# Shaping a minibinder against a succinyltransferase-like protein

The target is a succinyltransferase-like protein from Terracoccus luteus, or possibly one domain of it. Its site combines an arginine-rich helix with loops carrying aromatic, aliphatic and charged side chains.

Target sequence: MDARSLRRRAATRLRVRLEQARAQALTLRFAGVRVHPRARLARGVRVDVAPGGRLVLGPCAVAGGTVIEVGPAGRLELLGDFVGPGSVVVARRSVRVGPGTLVAEMCVLRDSDHARASDGTIDPVAHDSAPVTVGAHCWLGARVTVLKGVSLGDGSTAGAGAVITRDVAAGSTVVGVPARALGGDGG

Starting binder, 69 residues: RDPDFSELRSFFREFFDLFRDFKETGNPESFDRLLSFIKRGQPGRYFAFFGSFSPEFFEWLEDMKEEFQ

The predicted pose of the binder on its target:
Amino acid sequence: MDARSLRRRAATRLRVRLEQARAQALTLRFAGVRVHPRARLARGVRVDVAPGGRLVLGPCAVAGGTVIEVGPAGRLELLGDFVGPGSVVVARRSVRVGPGTLVAEMCVLRDSDHARASDGTIDPVAHDSAPVTVGAHCWLGARVTVLKGVSLGDGSTAGAGAVITRDVAAGSTVVGVPARALGGDGG
Amino acid sequence: RDPDFSELRSFFREFFDLFRDFKETGNPESFDRLLSFIKRGQPGRYFAFFGSFSPEFFEWLEDMKEEFQ
Repeated sequence: MDARSLRRRAATRLRVRLEQARAQALTLRFAGVRVHPRARLARGVRVDVAPGGRLVLGPCAVAGGTVIEVGPAGRLELLGDFVGPGSVVVARRSVRVGPGTLVAEMCVLRDSDHARASDGTIDPVAHDSAPVTVGAHCWLGARVTVLKGVSLGDGSTAGAGAVITRDVAAGSTVVGVPARALGGDGG
Repeated sequence: RDPDFSELRSFFREFFDLFRDFKETGNPESFDRLLSFIKRGQPGRYFAFFGSFSPEFFEWLEDMKEEFQ
């Protein structure tokens, strides 16, 4: 192993340790947080866990620019392997991302939206929420949005730019806005 | 348009087989095949399914490779 290889390995180990330390520091900042020893937060990840909220961060590498928010009644289990840069994960009720799942850049996983008043205007305070579940070994392509109340079954794939408005069967691939299944069983 | 679902499923299966094998074993051949698969730019419509793999994703793969050594 030459000197360039040794320097690269040392730099990588230092960066990984710093990101792991950043993830572990969440347990000092927030009471409701559990963090796996191999969890990683890149520089520029924003995390906010309200009092009463709970976050379980598995052995997941979270890339910079990603925002993680957990509300006072919220539960978030982020158990996948990777969340790409600039993604938004918000749990006001429940969001779960299963083991082995890969989430690409600029994705949105949010279990809530603002409520609407009877005249159709947006209520700035009230929210409607419903659980979001992403199974194990899924792939969410870049800029995928998962709407509240949606379950993606284990081994499912969402094509880049898809807006997932309904449940996705295990092992299936969905694409488009609104997302529909490929392979003959339309969404 | 009629997407070739069997081709997509085959590419997707190969990606995850290579990724899982590399993640579990550290097999350098699996890493090289995975990286080549990603870096060659998959056929245009399959590239649209994955989007551009971010520099952060490639860095993460390289980190994993280094951790096996």

All structures and outcomes here are computed rather than measured, so every effect on binding is a prediction. Each candidate adds mutations to the working design, the best binder so far, and they are kept only if it ranks higher.

## Leu8 to Ser

Q: What does Leu8 to Ser do in helix 1?

A: The candidate ranks about level with the start. Leu8 only grazes target Leu182, and serine makes no lasting contact, so there may be little to lose.

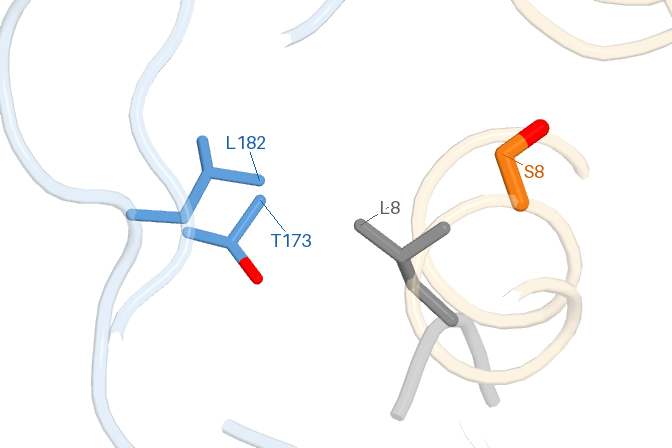
Leu8 to Ser near target Thr173 and Leu182, with the old side chain gray, the new one orange and target residues blue. These views use one predicted model apiece and draw its polar contacts as dashes; a bond that most other predictions lack is treated as absent in the text.

## Phe19 to Tyr, Glu59 to Arg

Q: How does Phe19 to Tyr fare with Glu59 to Arg?

A: The pair ranks higher and is kept. In helix 1, Tyr19 still rests against target Leu102 and adds a hydrogen bond to target Asp81. In helix 3, Arg59 replaces a salt bridge to target Arg15 with a like-charge encounter. The tyrosine hydroxyl seems the likelier benefit, but neither mutation is tested alone.

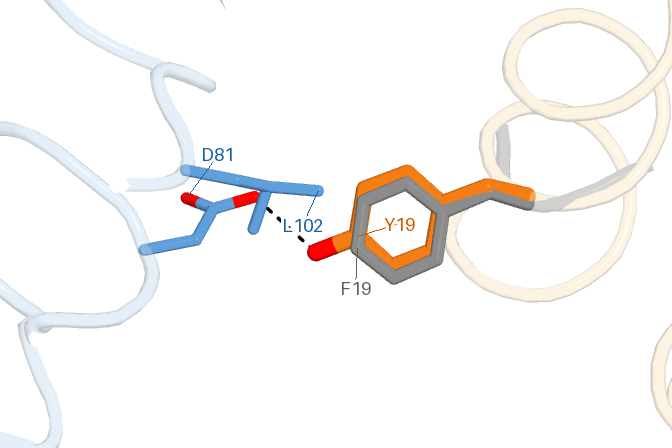
Phe19 to Tyr beside target Asp81 and Leu102.

## Ala48 to Pro, Glu66 to Asp

Q: What comes of Ala48 to Pro with Glu66 to Asp?

A: The ranking hardly moves. Loop residue Pro48 merely brushes target Ala160. In helix 3, the shorter Asp66 switches its salt bridge from target Arg9 to Arg8 and hydrogen-bonds to target Thr12, perhaps an even trade.

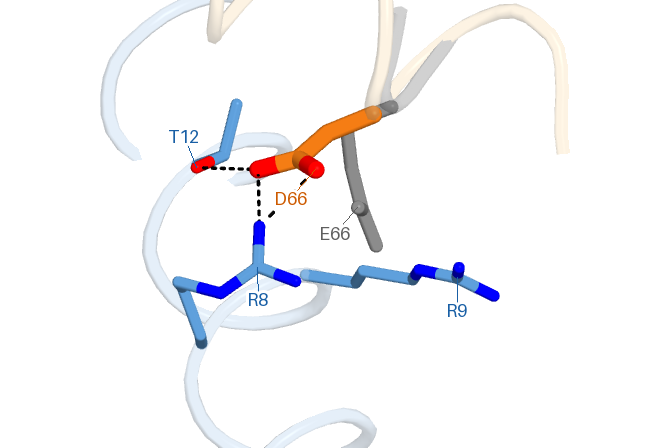
Glu66 to Asp with target Arg8, Arg9 and Thr12.

## Phe50 to Val, Glu56 to Ser

Q: Phe50 to Val and Glu56 to Ser both shrink side chains. What follows?

A: The candidate performs about the same in silico. Loop position 50 goes from packing against target Trp139 and Gly159 to glancing contacts. In helix 3, Ser56 keeps target Pro85 but loses target Ala63. Neither larger side chain appears essential.

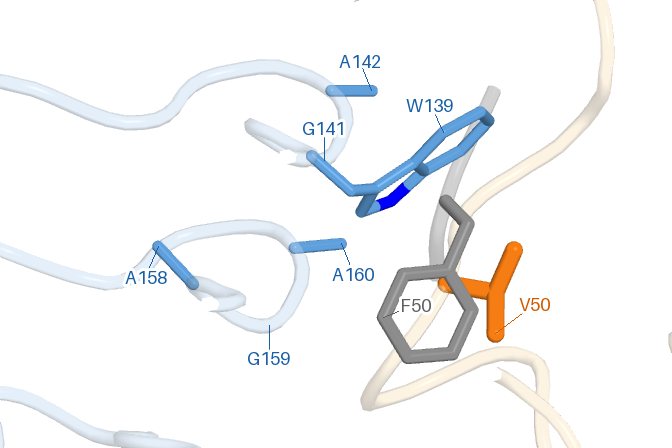
Phe50 to Val near target Trp139, Gly159 and Ala160.

## Lys23 to Ala, Gln69 to Arg

Q: Where do Lys23 to Ala and Gln69 to Arg leave the design?

A: It ranks lower. Alanine removes helix 1's salt bridge to target Asp81, while the terminal Arg69 brings positive charge close to target Arg9. Either electrostatic change could be responsible.

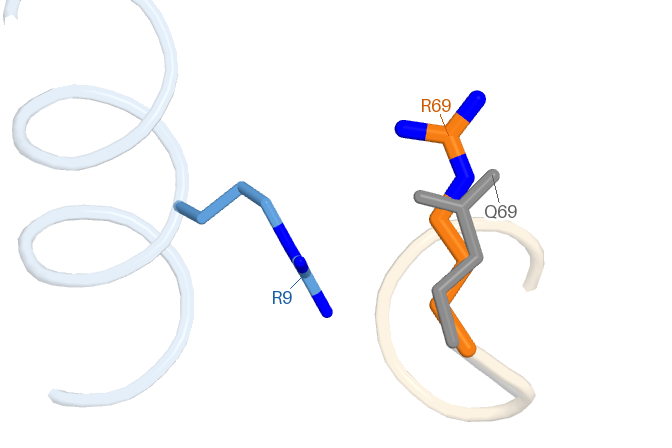
Gln69 to Arg beside target Arg9.

## Arg9 to Lys, Glu67 to Asp

Q: What about the binder's Arg9 to Lys with Glu67 to Asp?

A: Its standing is essentially unchanged. Both mutations preserve charge: position 9 still only skims the target, and Asp67 retains the salt bridge to target Arg38. The binder's Phe49 loses its backbone hydrogen bond to target Ala160, without evident cost.

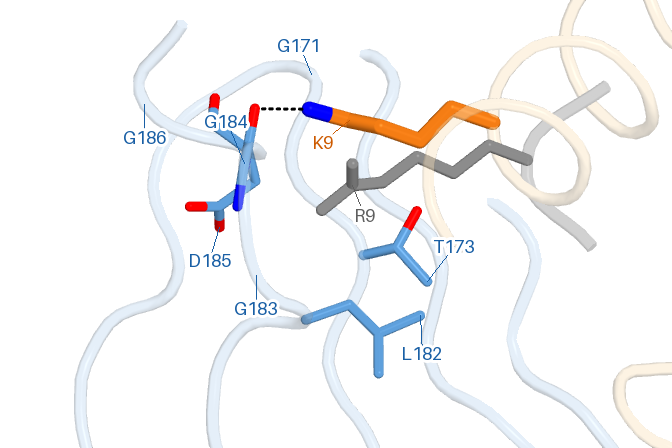
Binder Arg9 to Lys near target Thr173, Leu182 and Gly183.

## Phe12 to Asn, Phe57 to Ile

Q: How do Phe12 to Asn and Phe57 to Ile perform together?

A: They underperform the working design in silico. In helix 1, Asn12 still meets target Trp139 and trades packing against target Thr157 for a hydrogen bond. Ile57, in helix 3, stays against target Phe82. The contacts explain little, though smaller side chains may cover these aromatics less well.

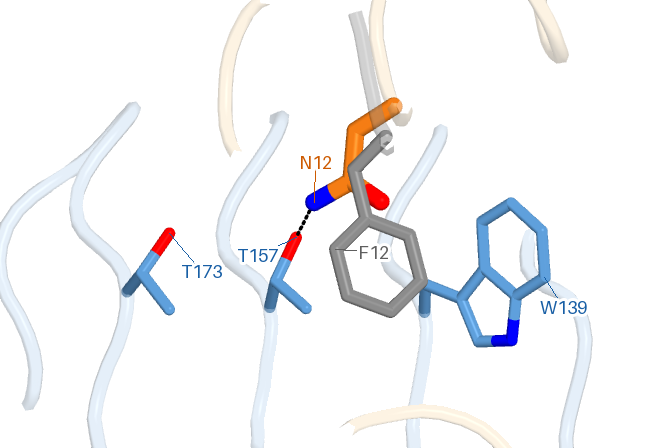
Phe12 to Asn with target Trp139, Thr157 and Thr173.

## Tyr19 to Asn, Phe49 to Leu

Q: What is the effect of Tyr19 to Asn with Phe49 to Leu?

A: This candidate ranks far lower. Asn19 scarcely reaches target Asp81, losing both that hydrogen bond and the packing against target Leu102. Loop residue Leu49 keeps the backbone hydrogen bond to target Ala160. That points toward position 19, although leucine may contribute.

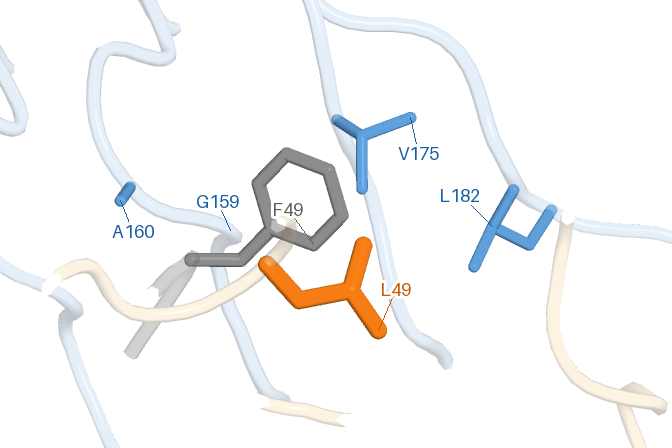
Phe49 to Leu near target Ala160 and Val175, with the old binder laid onto the new pose.

## Trp60 to Asp, Asp63 to Glu

Q: What happens when helix 3 takes Trp60 to Asp and Asp63 to Glu?

A: The design underperforms by a wide margin in silico. It cannot be placed reliably on the target, so its new contacts are unknown. In the working design, Trp60 lies against target Ala61, Asp81, Phe82 and Leu102, while Asp63 forms salt bridges with target Arg15 and Arg40. A small acid plausibly suits the tryptophan's largely nonpolar patch poorly, but the mutations' effects cannot be separated.

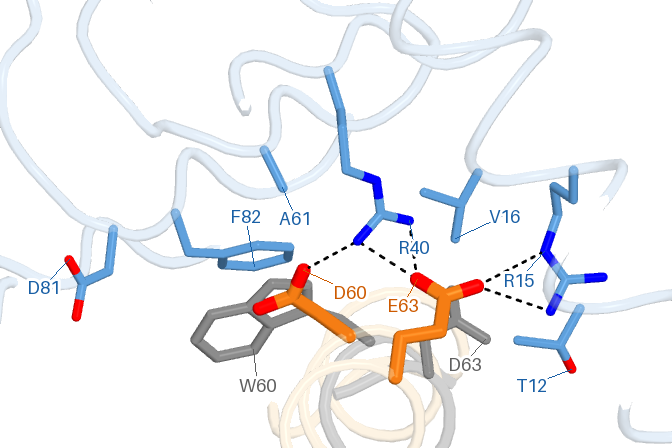
Trp60 to Asp and Asp63 to Glu near target Arg15, Arg40, Asp81 and Phe82.

## Arg9 to Asn, Asp63 to Ala

Q: How does the binder respond to Arg9 to Asn with Asp63 to Ala?

A: It ranks lower. Asn9 gains a hydrogen bond to target Thr173, but the binder's Ala63 cannot form the salt bridges to target Arg15 and Arg40. Losing that acid is a plausible cause, though not an isolated one.

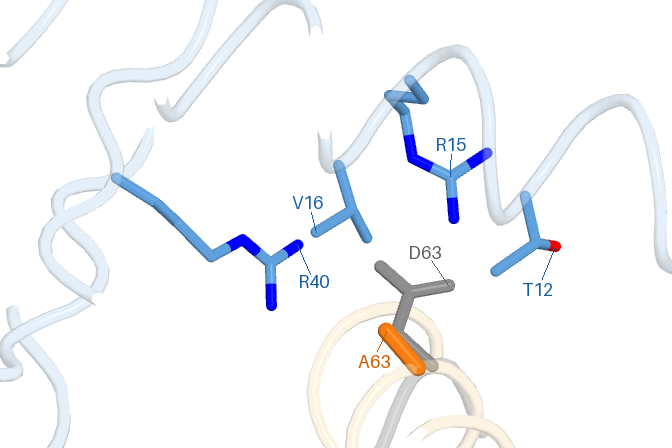
Asp63 to Ala with target Thr12, Arg15, Val16 and Arg40.

## Pro43 to Asn, Glu66 to Asp

Q: What if Glu66 to Asp comes with Pro43 to Asn?

A: The combination outperforms the working design in silico and replaces it. Asp66 again hydrogen-bonds to target Thr12 and gives up the salt bridge to target Arg9. Position 43, in helix 2, has no persistent target contact either way. Since Asp66 brings no gain alongside Pro48, removing Pro43 may help the binder's own helix, which the contacts cannot confirm.

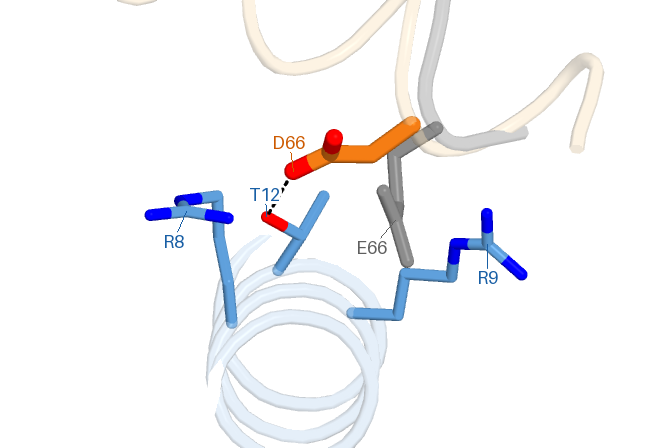
Glu66 to Asp beside target Arg8, Arg9 and Thr12.

## Phe5 to Asp

Q: Phe5 to Asp swaps a ring for an acid in helix 1. How does it rank?

A: Higher, and it joins the working design. Asp5 preserves contact with target Leu182 while adding a salt bridge to target Arg180 and a hydrogen bond to the backbone of target Gly183. These polar partners probably explain why a carboxylate suits the spot.

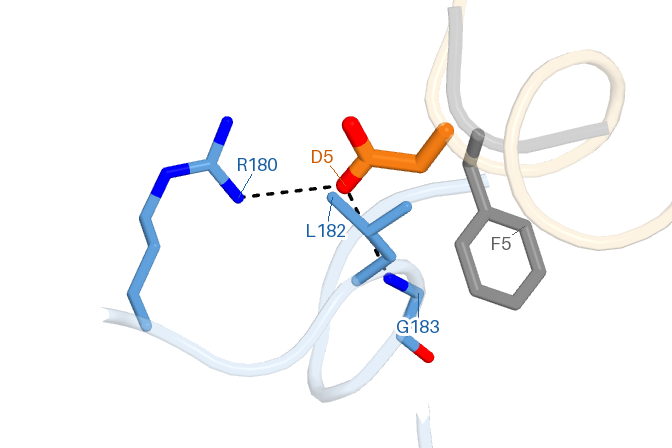
Phe5 to Asp with target Arg180, Leu182 and Gly183.

## Leu8 to Ile, Phe49 to Val

Q: What do Leu8 to Ile and Phe49 to Val do together?

A: The candidate ranks higher, so both carry forward. Like their predecessors, Ile8 touches target Leu182, and Val49 meets target Val175 and hydrogen-bonds through its backbone to target Ala160. Elsewhere, binder Phe16 gains contact with target Cys138, and binder Ser54 with target Glu105. A subtle reseating may explain the gain, which cannot be assigned to either mutation.

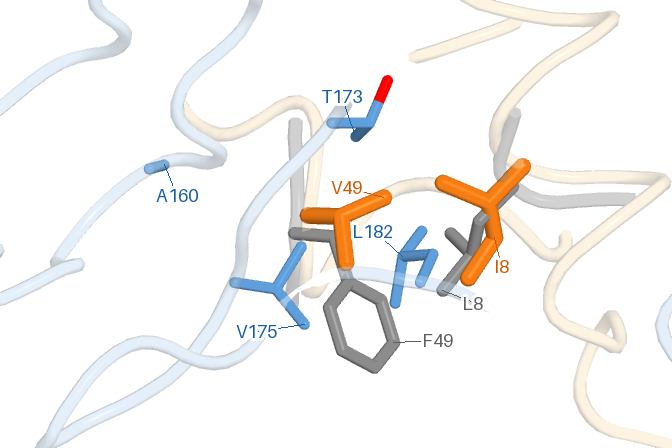
Leu8 to Ile and Phe49 to Val near target Ala160, Val175 and Leu182.

## Trp60 to His

Q: What does Trp60 to His do on its own?

A: It underperforms in silico. Histidine keeps target Phe82 but loses target Ala61, Asp81 and Leu102, suggesting that the patch needs tryptophan's broader ring system.

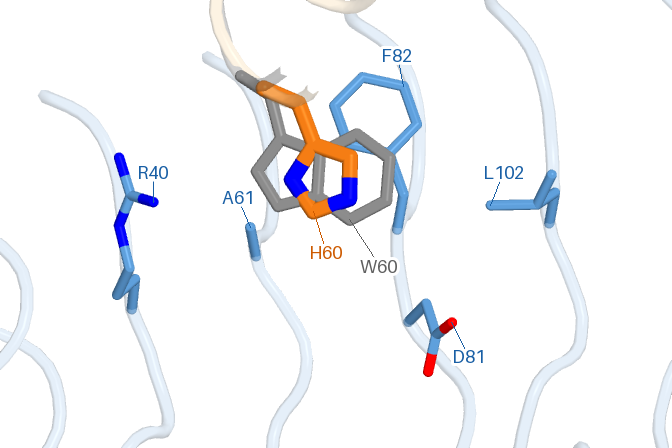
Trp60 to His with target Ala61, Asp81, Phe82 and Leu102.

## Asn27 to Thr, Trp60 to His

Q: And Trp60 to His combined with Asn27 to Thr?

A: This also ranks lower than the working design. Loop position 27 makes no stable target contact with either side chain, and His60 again retains only target Phe82. Salt bridges gained elsewhere apparently fail to compensate.

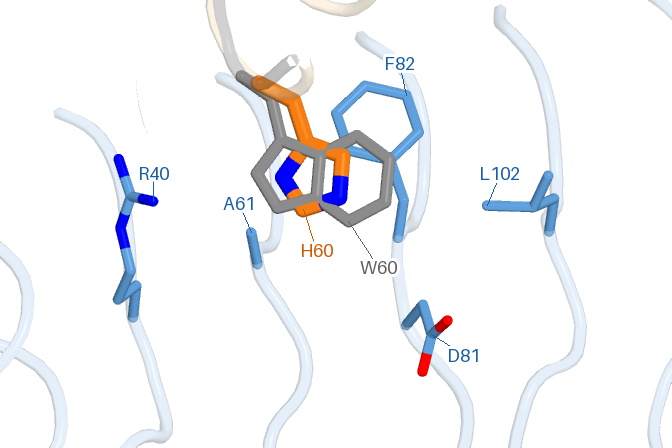
Trp60 to His near target Arg40, Asp81, Phe82 and Leu102.

## What this target wants

The best design carries Phe5 to Asp, Leu8 to Ile, Phe19 to Tyr, Pro43 to Asn, Phe49 to Val, Glu59 to Arg and Glu66 to Asp. It ranks far higher than the start, with a confidently predicted interface.

Final sequence: RDPDDSEIRSFFREFFDLYRDFKETGNPESFDRLLSFIKRGQNGRYFAVFGSFSPEFFRWLEDMKDEFQ

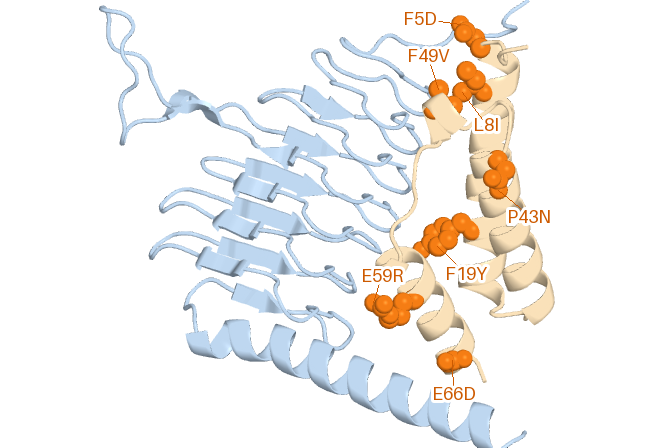
The final complex, with the target pale blue, the binder pale orange and side chains that differ from the start as orange spheres.

The predictions favor an aromatic center: Trp60 spanning the patch around target Phe82 and Leu102, Phe57 alongside, and Phe12, Phe15, Phe16 and Phe53 against target Trp139. Position 19 appears to need both a ring and a hydrogen-bond donor.

Around that center, they favor complementary polar groups: Lys23 facing target Asp81, Asp63 facing target Arg15 and Arg40, and Asp5 at the backbone of target Gly183, although its salt bridge to target Arg180 comes and goes between models. Branched, nonpolar Ile8 and Val49 are favored as a pair.

The predictions argue against shrinking Trp60 and, less directly because those mutations come in pairs, against removing the rings at 12, 19 and 57 or the charges at 23 and 63. Positive charge beside the target's arginines deserves caution, though the best design tolerates Arg59.